Design review of a minibinder against an Agaricomycetes alpha/beta-hydrolase

A tyrosine on a beta strand marks the binding site on this alpha/beta-hydrolase from Agaricomycetes, presenting both its backbone and its aromatic ring to a 64-residue minibinder.

Target sequence: MRSRWKSDFPSRAPPSQSPDRGYTQTSTNATKYILRSPPPTAPREVPTPLVFLSASAWDKESEKGMTSFASMFAEKGYTCLEIDLAKPESATTSEALMHHFEQELRSHVRLAAIPFAPVIVSRSTGSLIAQTYISSNPARGLIMINPPANNDSVPEMLLPTPLEEFNYEPKFPIAVLGRKAELDAWRKGSRLGQDDRVDIFEVGDTEGQDALYRMEVWMDEIGV

Starting binder: MEYDYYYFARLRAKNGEEILVAAKFDDERGARERFEEILEEVFRQHGGPRNLRLLGIRAARRRR

Here is the predicted structure of the unmutated complex.
């Protein structure tokens, strides 16, 4: 079997050897991730890893706050995987789209060599990817920031065909964060909105300190 | 044969935080330049090269 890796420490090509350097480049859609290992000055080392999930090429809202959250939790002693998933070129149904995103997420969680089930933090329609993932993969917890009220409420631009509602049981910790209006809509329209096992938190700012504080407290409460 | 193209950069912050930046591309064309843009953004978010040291860059490809 051929090695997946060509070299350990490749250098950039010298400018004179790369005729395409400096040209306007073709835009490429890329899955990217940033793995942050906590500094030795962190107040403690937390064994449960955190995954901050987005798919900005698909839904720009999904990435909001994620870099800041990942950076700040790393300083608190968490190993943080911030991952932004590429949008597939060819998915024609919403089920195929979710399957693609789930496979990408699973592949990259494995690549990061994360040894424990993570807490997954998701936002907007990124929460659909997170729910697809936890339906068949282990998770220590799930945080959904401003999730859609239900799959039917998601614009056709984002879900090209109807997507069957999730049917997993919330037998592990789930938190939903949002501003009052979004949470009111989510409670009314969601399958989990009537389930008292789901923790619901109203915050004034879903991208900053309000959300960060609430997530930290919640993770302490569930034993992370 | 079709390939996924990966770039990896290892960084170390002044406080000892280790950061691994990675990207996967489905097309080799422009991938290096796009990865450099990703790295520049990471440096900007962390206060530039005064606060982050680049330890190395790797490239790899994997059959799809």
């Amino acid at each position: 079997m051929r090695s997946r890796w060509k070299s350990d420490f490749p250098s950039r090509a010298p400018p004179s050897q790369s005729p395409d350097r400096g040209y306007t480049q073709t835009s490429t859609n890329a899955t990217k991730y940033i793995l942050r290992s906590p500094p030795p000055t962190a107040p403690r080392e937390v064994p449960t890893p955190l995954v901050f999930l987005s798919a900005s090429a698909w839904d720009k809202e999904s990435e909001k706050g994620m870099t800041s959250f990942a950076s700040m939790f790393a300083e608190k002693g968490y190993t943080c995987l911030e991952i932004d998933l590429a949008k597939p070129e060819s998915a024609t149904t919403s089920e195929a789209l979710m399957h693609h995103f789930e496979q990408e997420l699973r592949s990259h969680v494995r690549l990061a060599a994360i040894p424990f089930a993570p807490v997954i933090v998701s936002r907007s329609t990124g929460s659909l990817i997170a729910q697809t993932y936890i339906s068949s993969n282990p998770a220590r917890g799930l945080i959904m920031i401003n999730p859609p009220a239900n799959n039917d409420s998601v614009p056709e631009m984002l879900l090209p065909t109807p997507l069957e509602e999730f049917n997993y049981e919330p037998k592990f910790p789930i938190a939903v964060l949002g501003r009052k209006a979004e949470l009111d809509a989510w409670r009314k329209g969601s399958r989990l909105g009537q389930d008292d096992r789901v923790d619901i938190f109203e915050v004034g700012d879903t991208e900053g300190q309000d959300a960060l504080y609430r997530m930290e407290v919640w993770m302490d409460e569930i034993g992370v | 044969m079709e390939y996924d193209y990966y770039y990896f950069a290892r960084l170390r912050a002044k406080n000892g935080e280790e950061i691994l930046v990675a990207a996967k591309f489905d097309d080799e064309r422009g991938a290096r330049e796009r990865f450099e843009e990703i790295l520049e953004e990471v440096f900007r978010q962390h206060g530039g090269p005064r606060n982050l040291r680049l330890l190395g860059i790797r490239a790899a490809r994997r059959r799809r």

That tyrosine is target Y33. The binder's second strand runs alongside it, with binder E18, L20, A22 and K24 making backbone hydrogen bonds to target S37, L35, Y33 and T31 respectively. All structures and binding effects here are computed and would need confirming by experiment. Every mutation is in the binder, and each step is compared with the working design, the best one so far.

Step 1. With L20M/K24I/E33L/I38V introduced, predicted affinity falls sharply. Binder I24 keeps the backbone bond to target T31 but cannot replace the lysine's salt bridge to target E104. The shorter V38 hardly reaches target K32, and the pose shifts. These losses plausibly outweigh the new packing of M20 against target L35, although no mutation is isolated. The starting binder remains the working design.

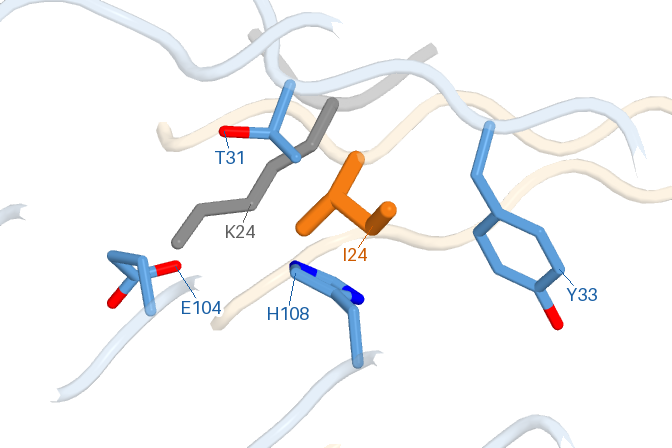
K24I near target T31, Y33, E104 and H108, with the old side chain in gray, the new one in orange and target residues in blue. In every panel, a dashed line is a polar contact in that particular model; the text counts only contacts that most of the models share.

Step 2. The expected effect of E33D/R58L/R62K/R63K on affinity is negligible. Three mutations conserve charge at positions with little or no target contact, and R58L gives up only a glancing touch on target P10. None is kept.

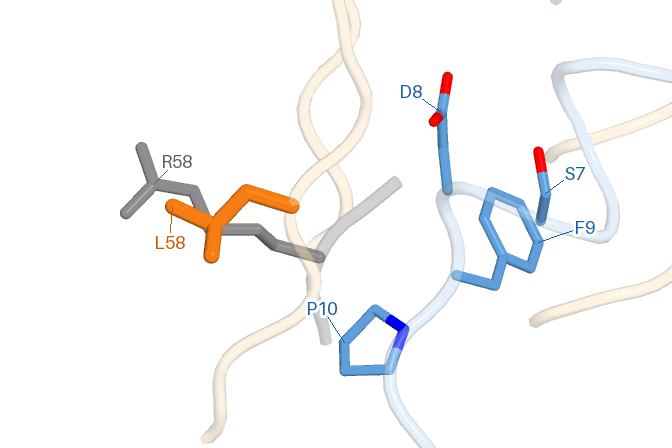
R58L beside target S7, D8, F9 and P10.

Step 3. On this prediction, F8W/G30R/R58F/A59V would make binding weaker. Binder F8 rests against target L111, whereas the bulkier tryptophan only grazes target Y33. The binder shifts and picks up other contacts, including V59 with target P10 and A13, while R30 and F58 find no lasting partner. Losing the hydrophobic contact with L111 may be the cost, and the set is dropped.

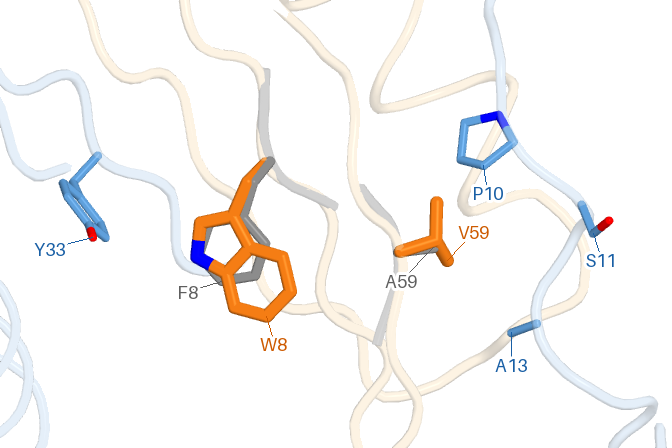
A59V and F8W with target P10, S11, A13 and Y33, the old binder laid onto the new pose.

Step 4. E36W leaves modelled binding about where it was. The pose moves, but neither glutamate nor tryptophan at this helix position holds a contact with the target, so the large ring appears to add nothing. E36 stays.

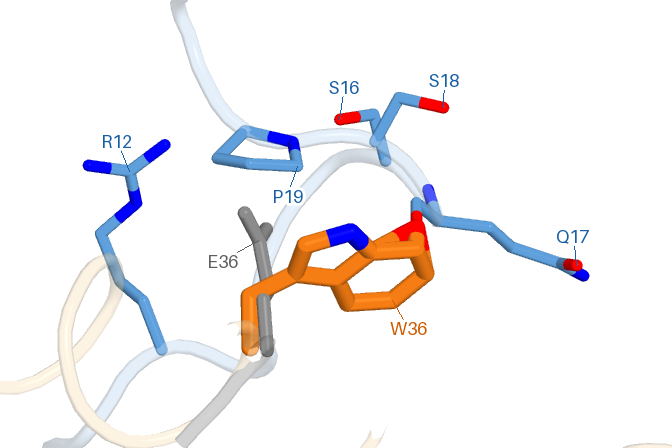
E36W with target R12, S16, Q17, S18 and P19.

Step 5. The A22M/E28D/R29E/A59S change is predicted to help. Like alanine, M22 bonds to the backbone of target Y33 and packs against that residue, and its longer, flexible side chain may fill the neighboring space better. The other three new residues make no stable target contact. The pose also shifts and binder A23 loses its packing against target K32, so the contacts do not settle the cause. All four mutations enter the working design.

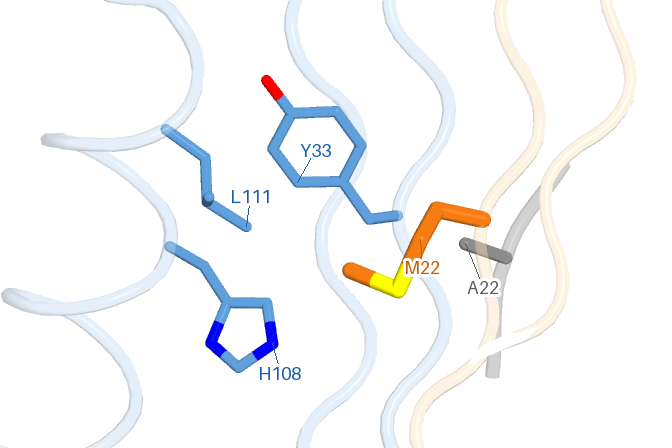
A22M beside target Y33, H108 and L111.

Step 6. With E18K/L20F/D27S/Q45D introduced, computed affinity rises. Binder K18 and F20 preserve the backbone bonds to target S37 and L35, and the phenylalanine adds packing against target Y33. Binder V21 now meets target I34, while D45 stays against target T67 and binder S27 remains uninvolved. Closer hydrophobic packing along the paired strands is a reasonable explanation, but the credit belongs to the set, which is carried forward.

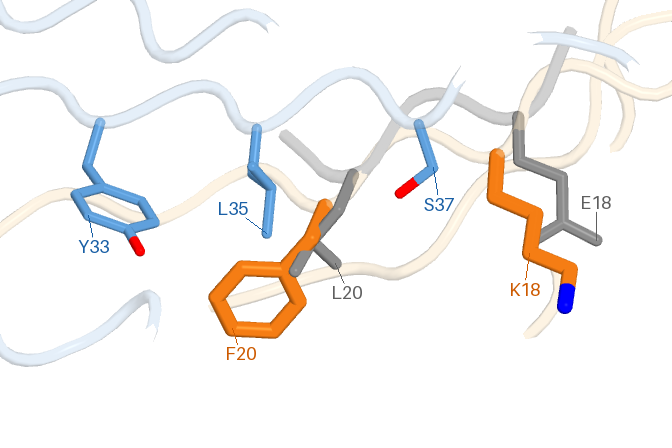
L20F and E18K along target Y33, L35 and S37.

Step 7. The expected effect of M22P is severely detrimental. In the working design, M22 bonds to the backbone of target Y33 and lies against both Y33 and L111. With proline, the binder cannot be placed reliably. Proline has no amide hydrogen and restricts the backbone, so it probably disrupts the strand pairing. M22 stays.

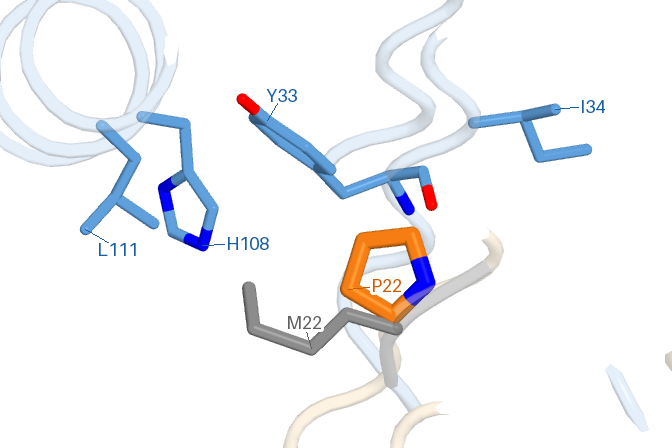
M22P with target Y33, I34, H108 and L111, the variant laid onto the earlier design's pose.

Step 8. On this prediction, K24Y would make binding much weaker. The tyrosine keeps the backbone bond and packs against target T31 and H108, but the salt bridge to target E104 becomes a hydrogen bond and the pose shifts. Together with step 1, this single mutation suggests that extra packing cannot substitute for the positive charge. K24 stays.

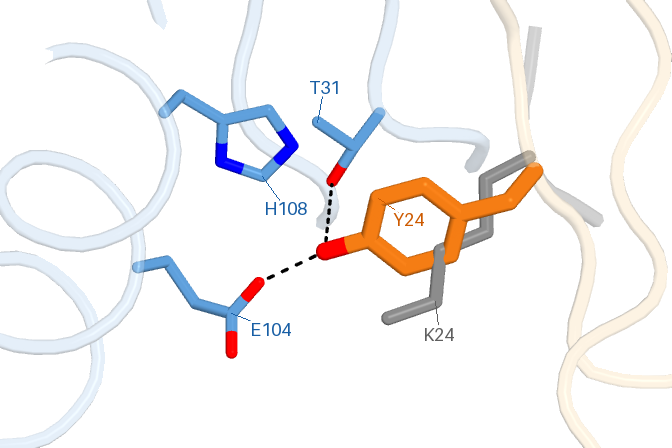
K24Y with target T31, E104 and H108.

Step 9. E17M improves modelled binding. The glutamate forms a salt bridge with target R36 and touches P39, whereas methionine spreads across target R36, P39, A74 and E75. Binder N15 also gains a hydrogen bond to E75, and binder H46 settles against R36. Despite its charged residues, this patch seems to suit a flexible nonpolar side chain, which also avoids placing a negative charge near E75. M17 joins the working design.

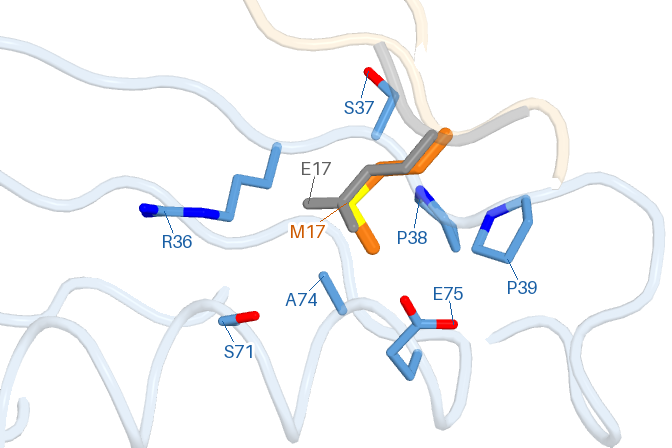
E17M among target R36, P39, A74 and E75.

Step 10. The M17K/M22Y/E29Y/E36H change is predicted to hurt badly. K17 gains a salt bridge to target E75 and a hydrogen bond to S71 but leaves R36 and A74. Both new tyrosines add contacts. In the shifted pose, however, binder H36 lacks the glutamate's packing against target W5 and F9, and binder H46 loses target R36. The additions apparently cannot offset the loosened helix and lost methionine packing, and none is kept.

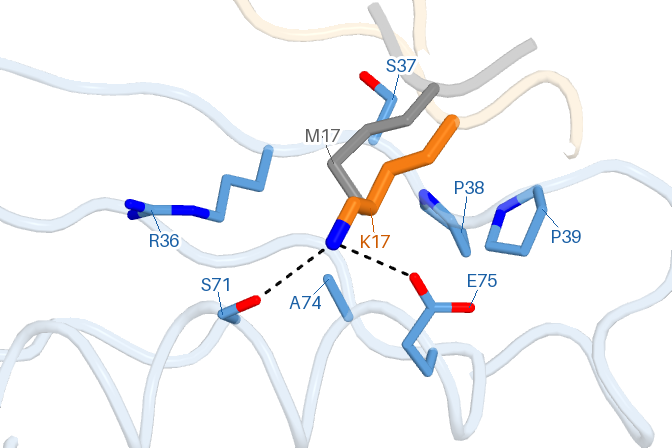
M17K among target R36, P39, S71, A74 and E75.

Step 11. With M17E/G30E/E40L/D45E introduced, predicted affinity falls. E17 only skims the patch that methionine covers, and the contacts gained by binder N15 and H46 in step 9 disappear. As the pose shifts, L40 trades target W5 and F9 for P14. A new salt bridge from binder E45 to target R36 does not appear to compensate, and the working design stands.

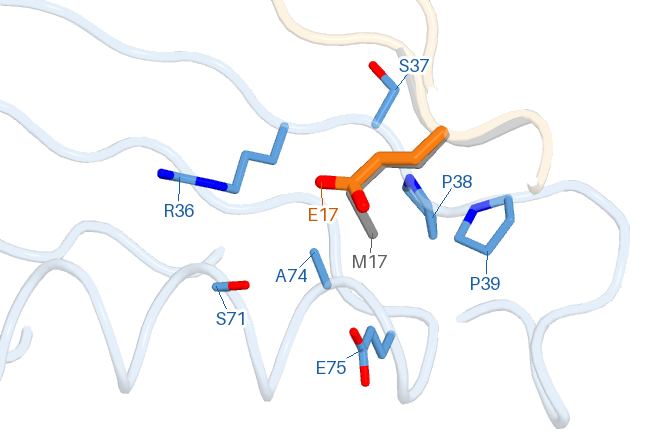
M17E with target R36, S37, P38, P39 and A74.

Step 12. F20Y has essentially no expected effect on affinity. Both rings lie against target Y33, and the backbone bond to target L35 persists. The added hydroxyl seems tolerated but finds no target partner, so F20 stays.

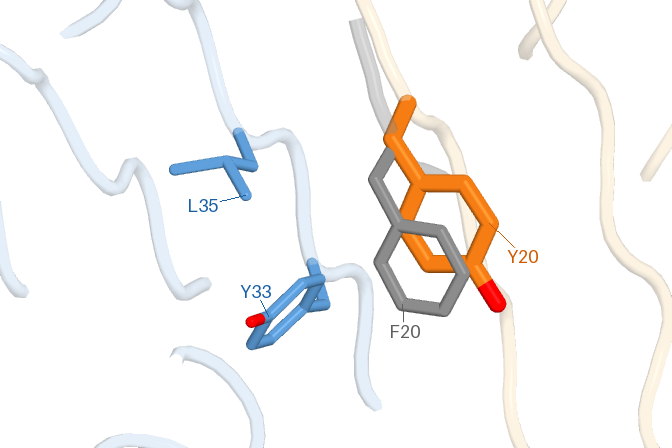
F20Y beside target Y33 and L35.

Step 13. On this prediction, I19K/M22E/A23V/E29K would make binding weaker. K19 brings a positive charge close to target R36, which loses its contacts with binder H46. E22 keeps its hold on target Y33 but not L111, and the salt bridge from binder E41 to target K32 is lost. Positions 23 and 29 remain marginal. Charge repulsion and poorer hydrophobic packing may both contribute, and the set is dropped.

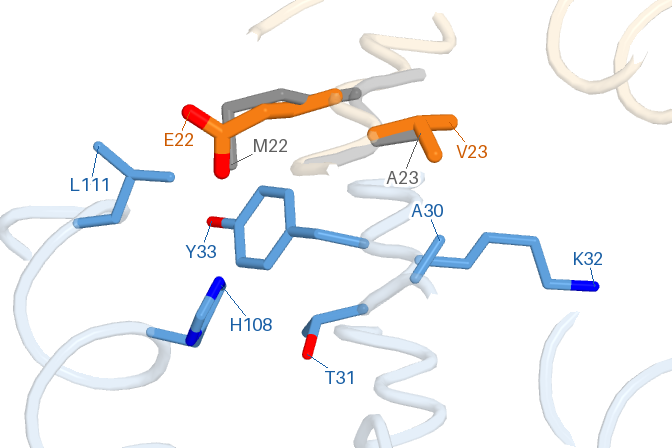
M22E and A23V with target A30, T31, K32, Y33, H108 and L111.

Step 14. M17E/R34E/F43A/D45E impairs modelled binding. E17 recovers its salt bridge to target R36, yet the packing against A74 and E75 goes, along with the hydrogen bond from binder N15. F43A removes a ring that lies against target W5, and the pose shifts. E34 and E45 keep their positions' contacts with target T28 and T67. The result agrees with step 9, though F43A may share the blame, and nothing is kept.

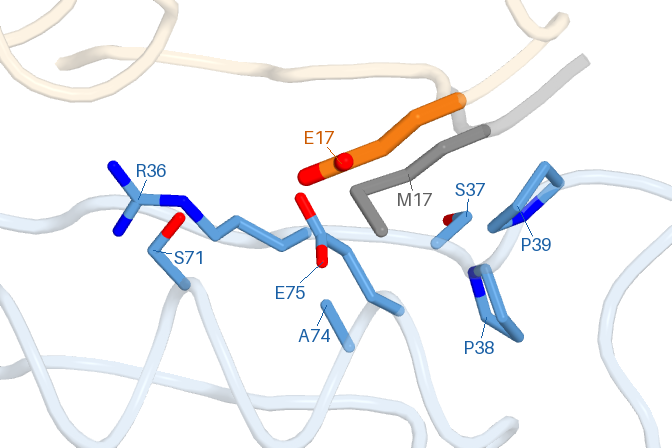
M17E near target R36, P39, A74 and E75.

Step 15. The M17L/M22V/E29D/E36W change is predicted to make little difference. L17 packs against target P38 and P39, while V22 holds target Y33 without reaching L111. Binder F20 loses its packing against Y33, and W36 only brushes target F9 and R12. These thinner contacts do not explain the unchanged outcome, but other aliphatic residues appear acceptable at 17 and 22. The working design stands.

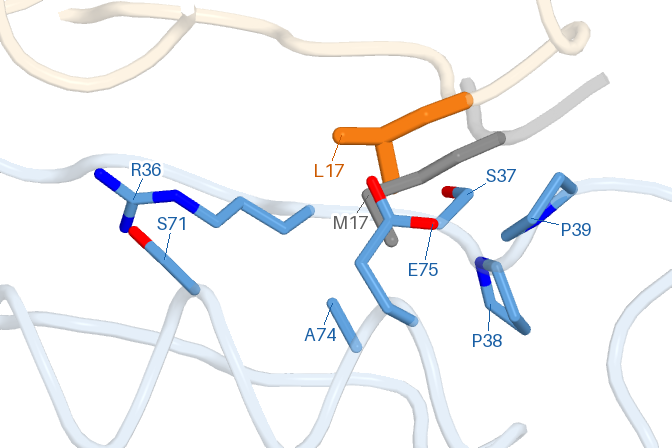
M17L among target R36, P38, P39, A74 and E75.

Step 16. With M17E/R34I/H46E/I57S introduced, computed affinity falls steeply. Binder E17 and E46 both form salt bridges with target R36, and binder I34 packs against target Q25 and T28. However, the small polar S57 loses the isoleucine's contact with target W5, and binder N15, E41 and D45 lose their interactions with target E75, K32 and T67 respectively. Pairing charges with R36 again seems insufficient to cover losses elsewhere, and the set is dropped.

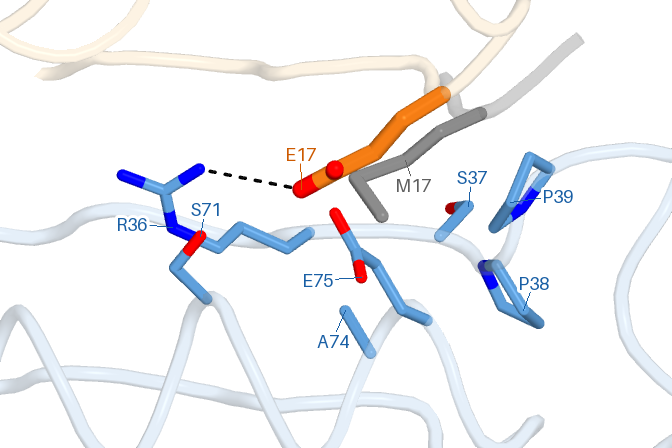
M17E alongside target R36, P39, S71 and E75.

The best design overall comes from step 9. It carries E17M/E18K/L20F/A22M/D27S/E28D/R29E/Q45D/A59S and is predicted to bind far better than the starting binder, with a confidently modelled interface.

Final binder: MEYDYYYFARLRAKNGMKIFVMAKFDSDEGARERFEEILEEVFRDHGGPRNLRLLGIRSARRRR

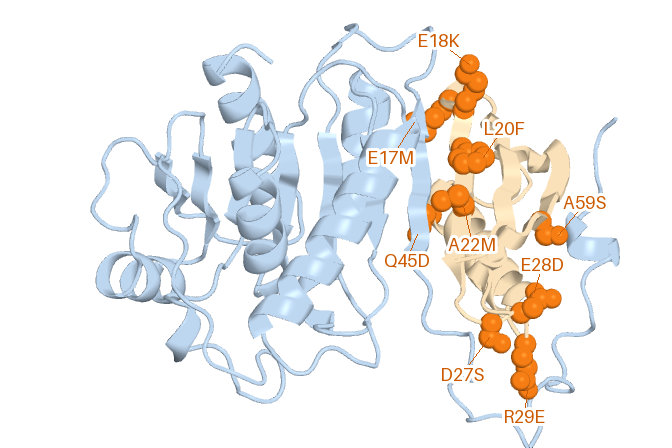
The whole final complex, with the target in pale blue, the binder in pale orange and side chains that differ from the start as orange spheres.

The predictions favor a binder strand whose positions 18, 20, 22 and 24 pair with the target backbone from S37 to T31. Along it, they favor methionine at 17 for the patch around target P39 and A74, and lysine at 24 for target E104, both supported by single mutations. Combined mutations point to an aromatic ring at 20 against target Y33, where phenylalanine and tyrosine serve about equally, and an aliphatic side chain at 22 near target Y33 and L111.

Less directly, the predictions favor keeping hydrophobic binder L39, F43, L54 and I57 around target W5, binder H46 against target R36, and binder E41 paired with target K32. They argue against proline at 22, a neutral replacement for K24, and charged residues at 17, and more tentatively against glutamate at 22 or lysine at 19. Around target R36, they disfavor giving up nonpolar packing to gain a salt bridge.